# An antibody Fv against a DUF4329 domain

The starting antibody covered a mixed surface on the DUF4329 domain-containing protein of Dehalococcoides mccartyi: largely hydrophobic strands bordered by loops rich in glycine, serine and lysine. Nothing was measured at the bench, and all structures and outcomes here came from computational prediction.

Target: MEREIGVLICKSHQGRLSAGPPAHGDRDSVKVPVKCPAGTDPVALWHTHPSGSLRLSSTDVQTGKDHQIPYICVSNGKKGSTRCYKIKRD

Starting design: VH: EVKLQESGGGLVQPGGSMKLSCVASGFTFSDNGMSWVRQSPEKGLEWVAEIDTEEIDYATHYAESVKGKFIISRDDSKSRLYLQMNSLRAEDTGIYYCVLETVDEDAKTYWGQGTSVTVSS VL: DIQLTQSPAFMAASPGEKVTITCSVSSSLGLSYLHWYQQKSETSPKPWIYGNSNLESGVPVRFSGSGSGTSYSLTISSMEAEDAATYYCQQYLLPQWTFGGGTKLEIK

Structure prediction before any mutation:
Amino acid sequence: MEREIGVLICKSHQGRLSAGPPAHGDRDSVKVPVKCPAGTDPVALWHTHPSGSLRLSSTDVQTGKDHQIPYICVSNGKKGSTRCYKIKRD
Amino acid sequence: EVKLQESGGGLVQPGGSMKLSCVASGFTFSDNGMSWVRQSPEKGLEWVAEIDTEEIDYATHYAESVKGKFIISRDDSKSRLYLQMNSLRAEDTGIYYCVLETVDEDAKTYWGQGTSVTVSS
Amino acid sequence: DIQLTQSPAFMAASPGEKVTITCSVSSSLGLSYLHWYQQKSETSPKPWIYGNSNLESGVPVRFSGSGSGTSYSLTISSMEAEDAATYYCQQYLLPQWTFGGGTKLEIK
């Protein structure tokens, strides 16, 4: 069974992006450590959809809101296409 | 058949403004985010801006080089994408393409033919 | 910001020669894939290779894509006149699409 892969993306004050270690199993970002190295801030949760769809799900939106992460990014693992969605905070 | 057709380009003086339009057909326009990509001899292909769907409040995103100068917008009832370009400078010269990447599992990318913008005295 | 560096910027090849074009990424984000576009004069770019190594429909099998992490290449096993074009690599590098500078390939 193909599992989802998720990664936390961090951004330095100079704009440099870095990625945390991949997490497997589901799209719930609670299981992905939402902690960036010193001098960087979380900017995105980046994950795959097993279906290959790039559509943003309600679960994806709630994850972004729960962790106050500005972007949720989705990749089509087969084609490698990626789309990032800006999440508004409540 | 997906079709994207840009218009509105032309010659404009530095400091001027111009509004580009893209007419879309062959897919459900309101279900898809849309983008502008430009091309110049000096910089090659450069992503410019994107706008998402009503479901996420038409969220927009801009390249740093055009923030504060360009405004992307859409009219779902007319299946049209727009790019308002202000404070134009020579480096904004190029061919501007309307681009669609579908969000289904096929994730296909479609490009219009482009409209030419020249910023020159 | 992350840059895609294509090499060479220009090359010419005789019919039948093997052509290799490279694209380097300053860092890898793990989930990003590299895509290639072909562009001929006076036309819009065409998707050519997606997901590092998969040919778009209609692309001749003499084309291949390879690479991972920070280093990628497009290879033409045997150059043909119709392959003369500019090739661009592209990756999605939050929050935008980022393109390489392009490689102009001509036929000798």
């Amino acid at each position: 069974m193909e599992r989802e892969i998720g990664v936390l993306i961090c951004k330095s004050h100079q704009g440099r992006l870095s990625a945390g270690p991949p997490a497997h199993g589901d799209r719930d970002s609670v299981k992905v450590p939402v902690k960036c190295p010193a001098g960087t801030d979380p900017v995105a949760l980046w994950h795959t959809h097993p279906s290959g769809s790039l559509r943003l799900s309600s679960t994806d939106v709630q994850t972004g809101k729960d962790h106050q992460i500005p972007y949720i990014c989705v990749s089509n693992g087969k084609k490698g296409s990626t789309r990032c969605y800006k999440i508004k905070r409540d | 058949e997906v079709k994207l057709q840009e218009s509105g380009g032309g010659l404009v003086q530095p400091g001027g403004s111009m509004k580009l339009s893209c007419v879309a057909s062959g897919f459900t326009f309101s279900d898809n985010g849309m983008s502008w990509v430009r091309q110049s001899p000096e910089k090659g292909l450069e992503w410019v801006a994107e706008i998402d769907t009503e479901e996420i409040d038409y969220a927009t995103h801009y390249a740093e080089s055009v923030k504060g100068k360009f405004i992307i917008s859409r009219d779902d009832s007319k299946s049209r994408l727009y790019l308002q370009m202000n404070s134009l400078r020579a480096e904004d010269t190029g061919i501007y393409y309307c681009v669609l990447e579908t969000v289904d599992e096929d994730a296909k990318t479609y490009w219009g033919q482009g409209t030419s913008v020249t910023v020159s005295s | 910001d992350i840059q895609l560096t294509q090499s060479p910027a220009f090359m010419a090849a005789s019919p039948g020669e093997k052509v290799t074009i490279t694209c380097s990424v300053s860092s890898s984000l793990g989930l990003s894939y590299l895509h290639w576009y072909q562009q001929k004069s006076e036309t819009s770019p065409k998707p050519w290779i997606y997901g590092n190594s998969n040919l778009e429909s209609g692309v001749p099998v003499r084309f291949s894509g390879s690479g991972s992490g920070t280093s990628y290449s497009l290879t033409i096993s045997s150059m043909e006149a119709e392959d003369a074009a500019t090739y661009y690599c592209q990756q999605y590098l939050l929050p935008q699409w980022t393109f390489g500078g392009g490689t102009k390939l001509e036929i000798k």

Binder residues are marked HC (heavy chain) or LC (light chain); unmarked residues belong to the target. Numbering is sequential along each chain. Each variant was built on, and compared with, the best design so far.

## HC D106R + LC L31I

Predicted affinity was essentially unchanged, and neither change was kept. LC Leu31, in CDR-L1, had packed against Val7 and Trp46; isoleucine retained Trp46 and added a backbone hydrogen bond to Thr82. HC residue 106, in CDR-H3, only grazed the target with either charge, while HC Glu101 lost its hydrogen bond to Ser81.

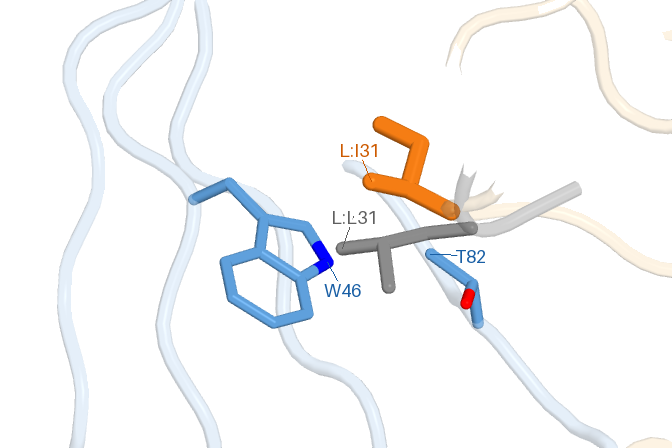
LC L31I overlaid near Trp46 and Thr82, with the old side chain gray, the new one orange and target residues blue. The close-ups each come from a single predicted structure, whose polar contacts are dashed; the text follows the consensus of the predictions, so the two can differ.

## HC I56M + LC Y50K

Predicted binding was much stronger, and both changes were carried forward. In CDR-H2, the longer, flexible HC Met56 kept isoleucine's contact with Tyr85 and also reached Leu56. In the framework, LC Tyr50 had rested on Lys79, which lysine only brushed.

LC Asn54 gained a hydrogen bond to the Lys78 backbone and LC Leu93 met Leu17, although HC Glu50 lost its salt bridge to Arg83. Either change could have driven the gain.

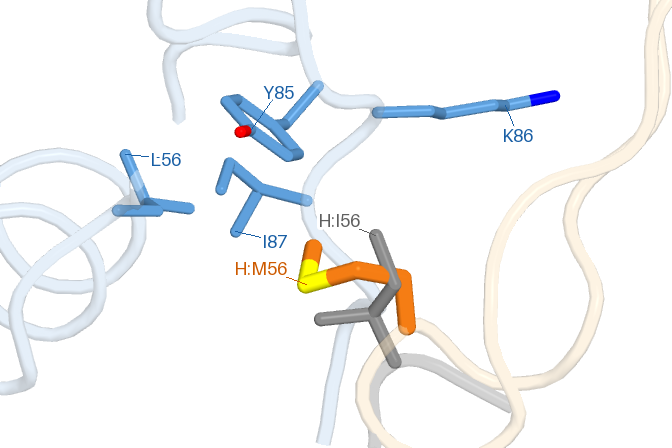
HC I56M beside Leu56, Tyr85, Lys86 and Ile87.

## LC K50D + LC G51D

The calculation strongly disfavored this pair, and it was dropped. LC Gly51, in CDR-L2, had formed a backbone-to-backbone hydrogen bond with Lys79. Acids might seem suited to a lysine-bearing loop, but no reliable pose emerged. Possibly that close approach left no room for a side chain.

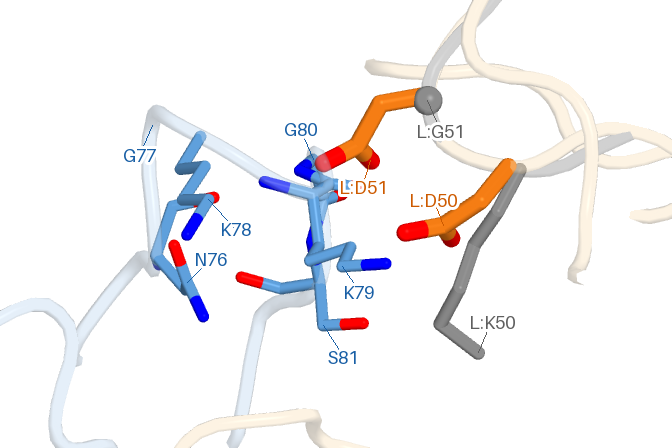
LC K50D + LC G51D overlaid beside the Asn76–Ser81 stretch.

## HC D106I + LC Y33Q

Predicted affinity fell, so the variant was set aside. LC Tyr33 had packed on Gly80; glutamine kept that contact and added a backbone-directed hydrogen bond there. HC residue 106 stayed peripheral, and HC Glu105 lost its backbone hydrogen bond to Asn76. A flat ring may cover this glycine-rich loop better than an amide.

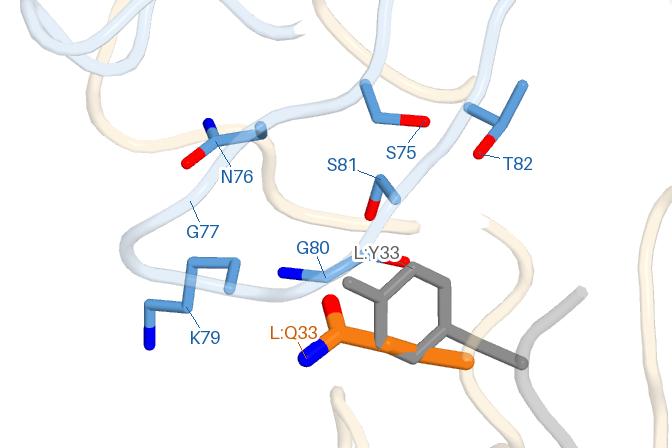
LC Y33Q near Ser75, Gly77, Gly80 and Thr82.

## HC E101Q + LC K50Y

The predicted effect was negative, and neither change was retained. HC Glu101 had hydrogen-bonded to Ser81, whereas neutral glutamine lay against Leu54. Restored LC Tyr50 packed on Lys79 again, but the recently gained LC Asn54 and LC Leu93 contacts disappeared, hinting that they depended on replacing that tyrosine.

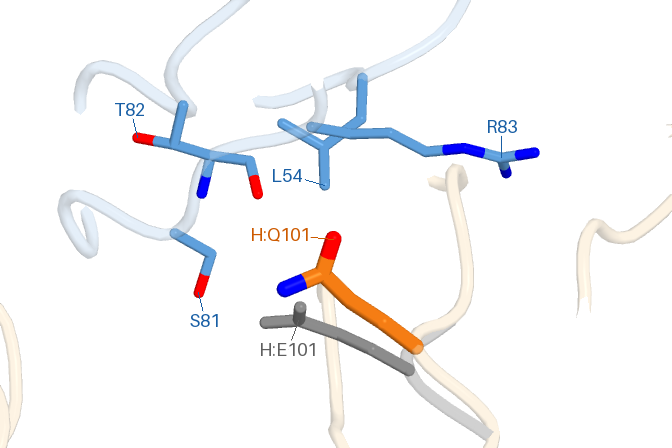
HC E101Q among Leu54, Ser81, Thr82 and Arg83.

## HC D57Y + LC L31G

This variant was computed to be highly unfavorable and was discarded. HC Asp57 had lain against Lys88, and LC Leu31 against Val7 and Trp46. The variant could not be placed confidently; glycine presumably left that hydrophobic patch uncovered, though the tyrosine may also have contributed.

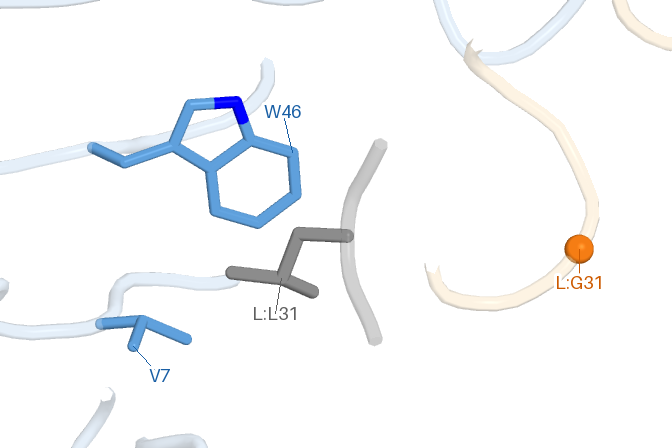
LC L31G overlaid beside Val7 and Trp46.

## HC D104S + LC L31S

Predicted binding was far weaker, with no dependable pose, and the pair was dropped. HC Asp104 had only skimmed Gly52, Ser53 and Asn76. The likelier cause was thus small, polar serine replacing LC Leu31 against Val7 and Trp46, consistent with the glycine and isoleucine results.

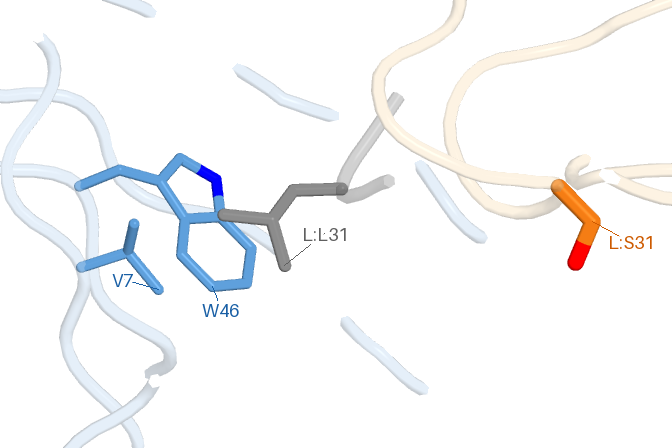
LC L31S overlaid beside Val7 and Trp46.

## HC T53V + LC L29I

Predicted affinity fell sharply, and the best design so far stood. HC Thr53 had made no consistent target contact, while LC Leu29 had packed on Ile9, Leu17 and Ser18. Both changes were conservative in shape, yet the pose became uncertain. Isoleucine's branch near the backbone may have fitted poorly, but the contacts did not settle this.

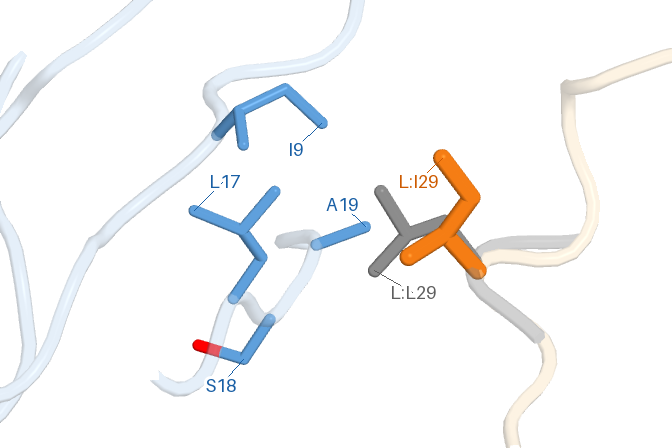
LC L29I overlaid near Ile9, Leu17, Ser18 and Ala19.

## LC N54D + LC Y92V

The calculation disfavored these changes, and they were not kept. LC Asp54 traded asparagine's hydrogen bond to the Lys78 backbone for a salt bridge with Lys79. In CDR-L3, LC Tyr92 had covered Thr82 and Cys84, but valine reached only Thr82. An exposed salt bridge was apparently insufficient compensation.

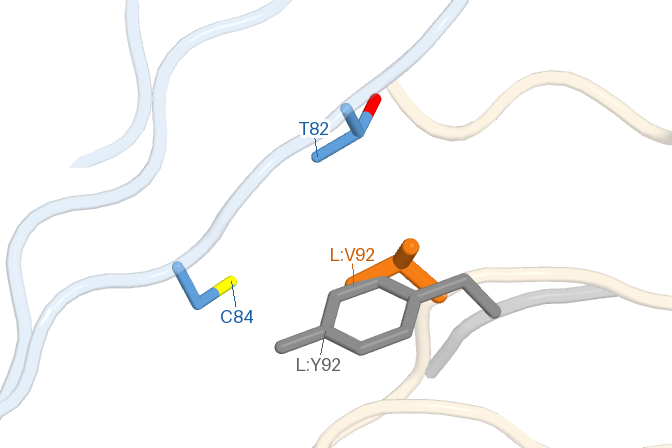
LC Y92V beside Thr82 and Cys84.

## LC N54V + LC Y92W

Predicted binding was weaker, and this variant was also left behind. LC Trp92 extended tyrosine's packing to Trp46 and Cys73, while LC Val54 could not hydrogen-bond to the Lys78 backbone through its side chain. Losing that bond may have outweighed the extra packing, or tryptophan may have been too bulky.

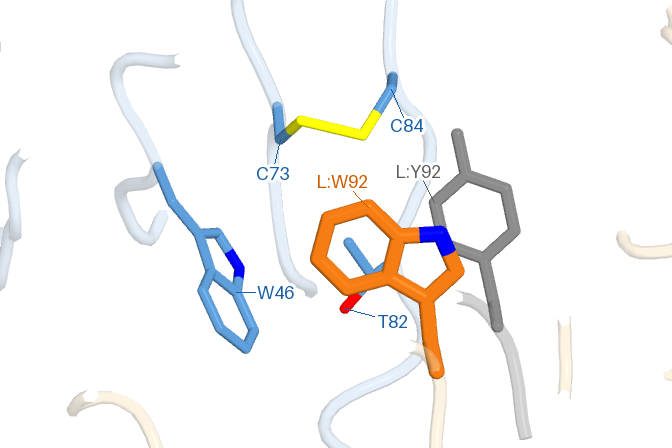
LC Y92W among Trp46, Cys73, Thr82 and Cys84.

## HC V103T + HC A107V

The predicted effect was positive, and both CDR-H3 changes were adopted. HC Thr103 preserved valine's backbone hydrogen bonds to Ser53 and Leu54, and replaced packing on Arg55 with a hydrogen bond, as its hydroxyl allowed. HC Val107 packed on Leu54 and Ser81, which alanine had scarcely reached. The closer fit plausibly outweighed hydrogen bonds lost by HC Glu101 and HC Glu105.

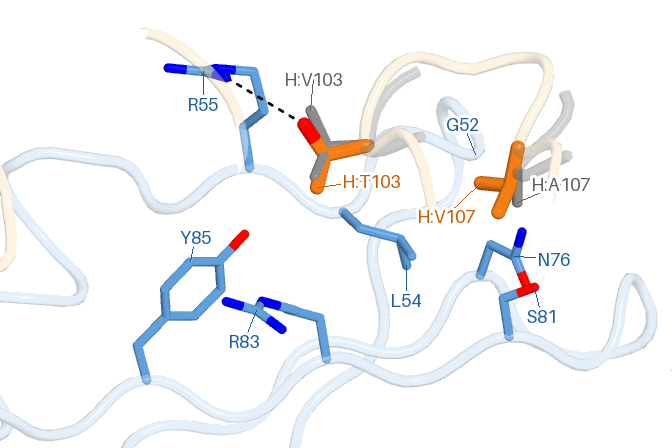
HC V103T + HC A107V near Leu54, Arg55, Ser81 and Arg83.

## HC D57W + LC Y33E

This pair was computed to be strongly unfavorable and was discarded. The binder adopted a different pose, in which HC Trp57 lacked aspartate's Lys88 contact and found no stable partner. LC Tyr33 had engaged Gly77, Lys78 and Gly80; glutamate instead hydrogen-bonded to the Ser81 and Thr82 backbone. As with glutamine, losing the ring may have been costly.

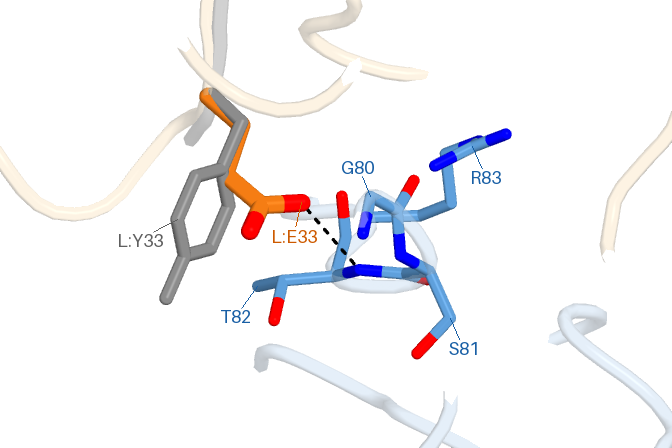
LC Y33E overlaid near Gly80, Ser81, Thr82 and Arg83.

## HC D57W + LC S32F

Predicted affinity rose, and the variant became the best design so far. This time HC Trp57 spread beyond Lys88 onto Val61, Lys65 and Ile87; its broad ring suited aliphatic side chains, including lysine stems. LC Ser32 had lacked a steady contact, but phenylalanine packed on Ile9, Thr82 and Cys84. LC Leu31 gained backbone hydrogen bonds to Trp46 and Thr82.

The contrast with the preceding variant suggested that LC Y33E had caused that drop, though it did not show that tryptophan helped by itself.

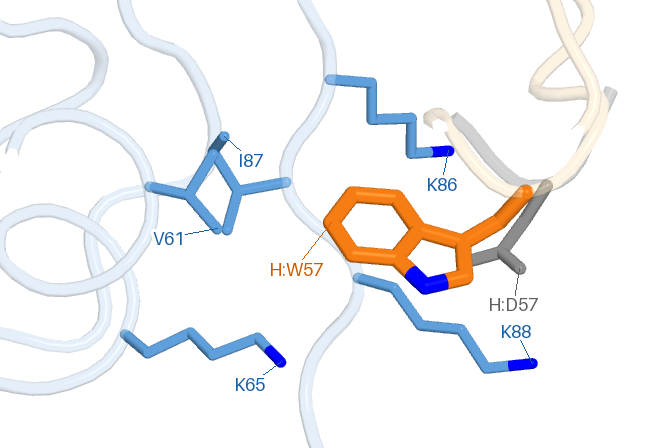
HC D57W among Val61, Lys65, Lys86, Ile87 and Lys88.

## LC F32L + LC N54A

The calculation disfavored the smaller side chains, and neither was kept. LC Leu32 touched Trp46 instead of phenylalanine's Ile9, Thr82 and Cys84, and LC Leu31 lost its new backbone hydrogen bonds. LC Ala54 gave up the bond to Lys78. Either loss could explain the decline.

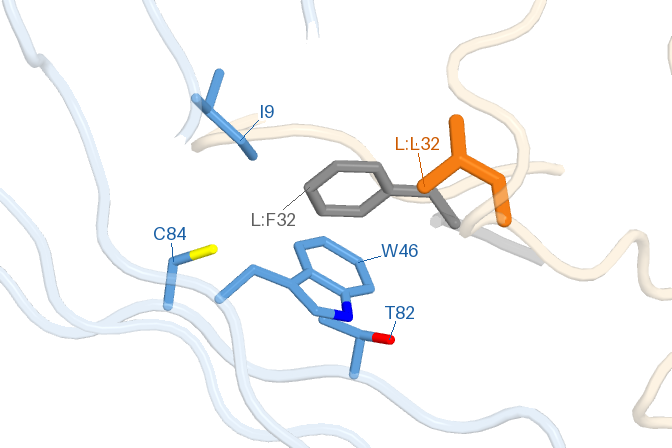
LC F32L near Ile9, Trp46, Thr82 and Cys84.

## LC Y33F + LC L94M

Predicted binding held about level, so the changes were not adopted. LC Phe33 lost tyrosine's hydrogen bonds to Ser75 and the Gly77 backbone but still covered Gly80 and Ser81. LC Met94 added Val43 and Ala44 to leucine's contacts with Tyr71 and Cys84. The ring at LC 33 seemed more important than its hydroxyl, unless methionine masked a loss.

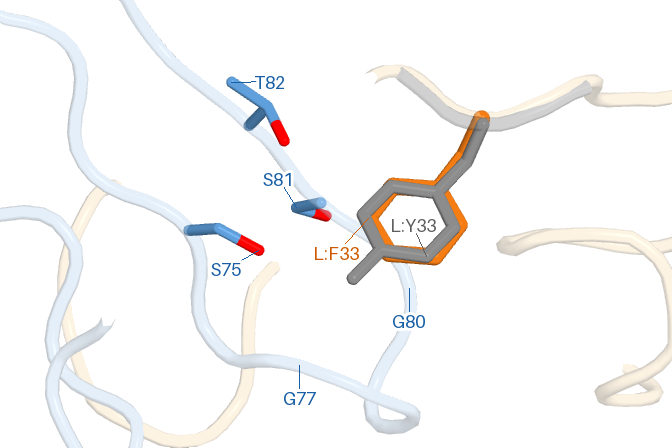
LC Y33F beside Ser75, Gly77, Gly80, Ser81 and Thr82.

## What the predictions favor on this target

The best design overall carried HC I56M + D57W + V103T + A107V and LC S32F + Y50K. Its interface was confidently modelled, and its predicted binding was much stronger than at the start.

Final design: VH: EVKLQESGGGLVQPGGSMKLSCVASGFTFSDNGMSWVRQSPEKGLEWVAEIDTEEMWYATHYAESVKGKFIISRDDSKSRLYLQMNSLRAEDTGIYYCVLETTDEDVKTYWGQGTSVTVSS VL: DIQLTQSPAFMAASPGEKVTITCSVSSSLGLFYLHWYQQKSETSPKPWIKGNSNLESGVPVRFSGSGSGTSYSLTISSMEAEDAATYYCQQYLLPQWTFGGGTKLEIK

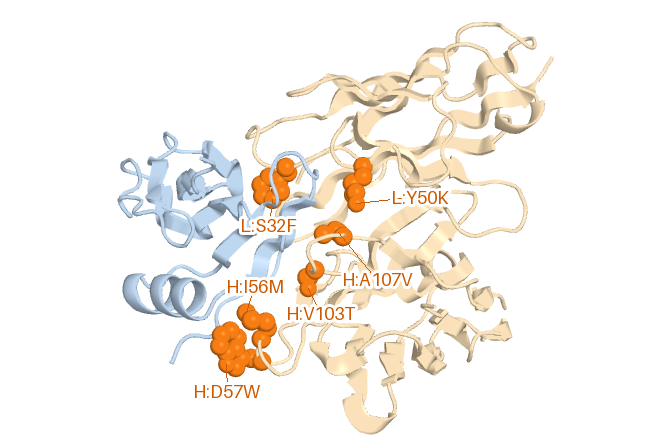
The whole final complex, with the target pale blue, the binder pale orange and changed side chains as orange spheres.

Although changes were always tested in pairs, the predictions favored hydrophobic coverage of the strands: LC Leu29 at Ile9 and Leu17, leucine or isoleucine at LC 31 against Trp46, LC Phe32 and LC Tyr92 over Thr82 and Cys84, and leucine or methionine at LC 94 against Tyr71. Large nonpolar side chains also suited HC 56, by Leu56 and Tyr85, and HC 57, by Val61 and Ile87.

Along the loops, the calculation favored an aromatic ring at LC 33 over Gly80, LC Asn54 bonding to the Lys78 backbone, HC Thr103 pairing with Ser53–Arg55, and HC Val107 against Leu54. It argued against small residues at LC 31, polar replacements for the LC 33 ring, and acids at LC 50 and 51 together. Added contacts or charge complementarity alone did not guarantee stronger predicted binding.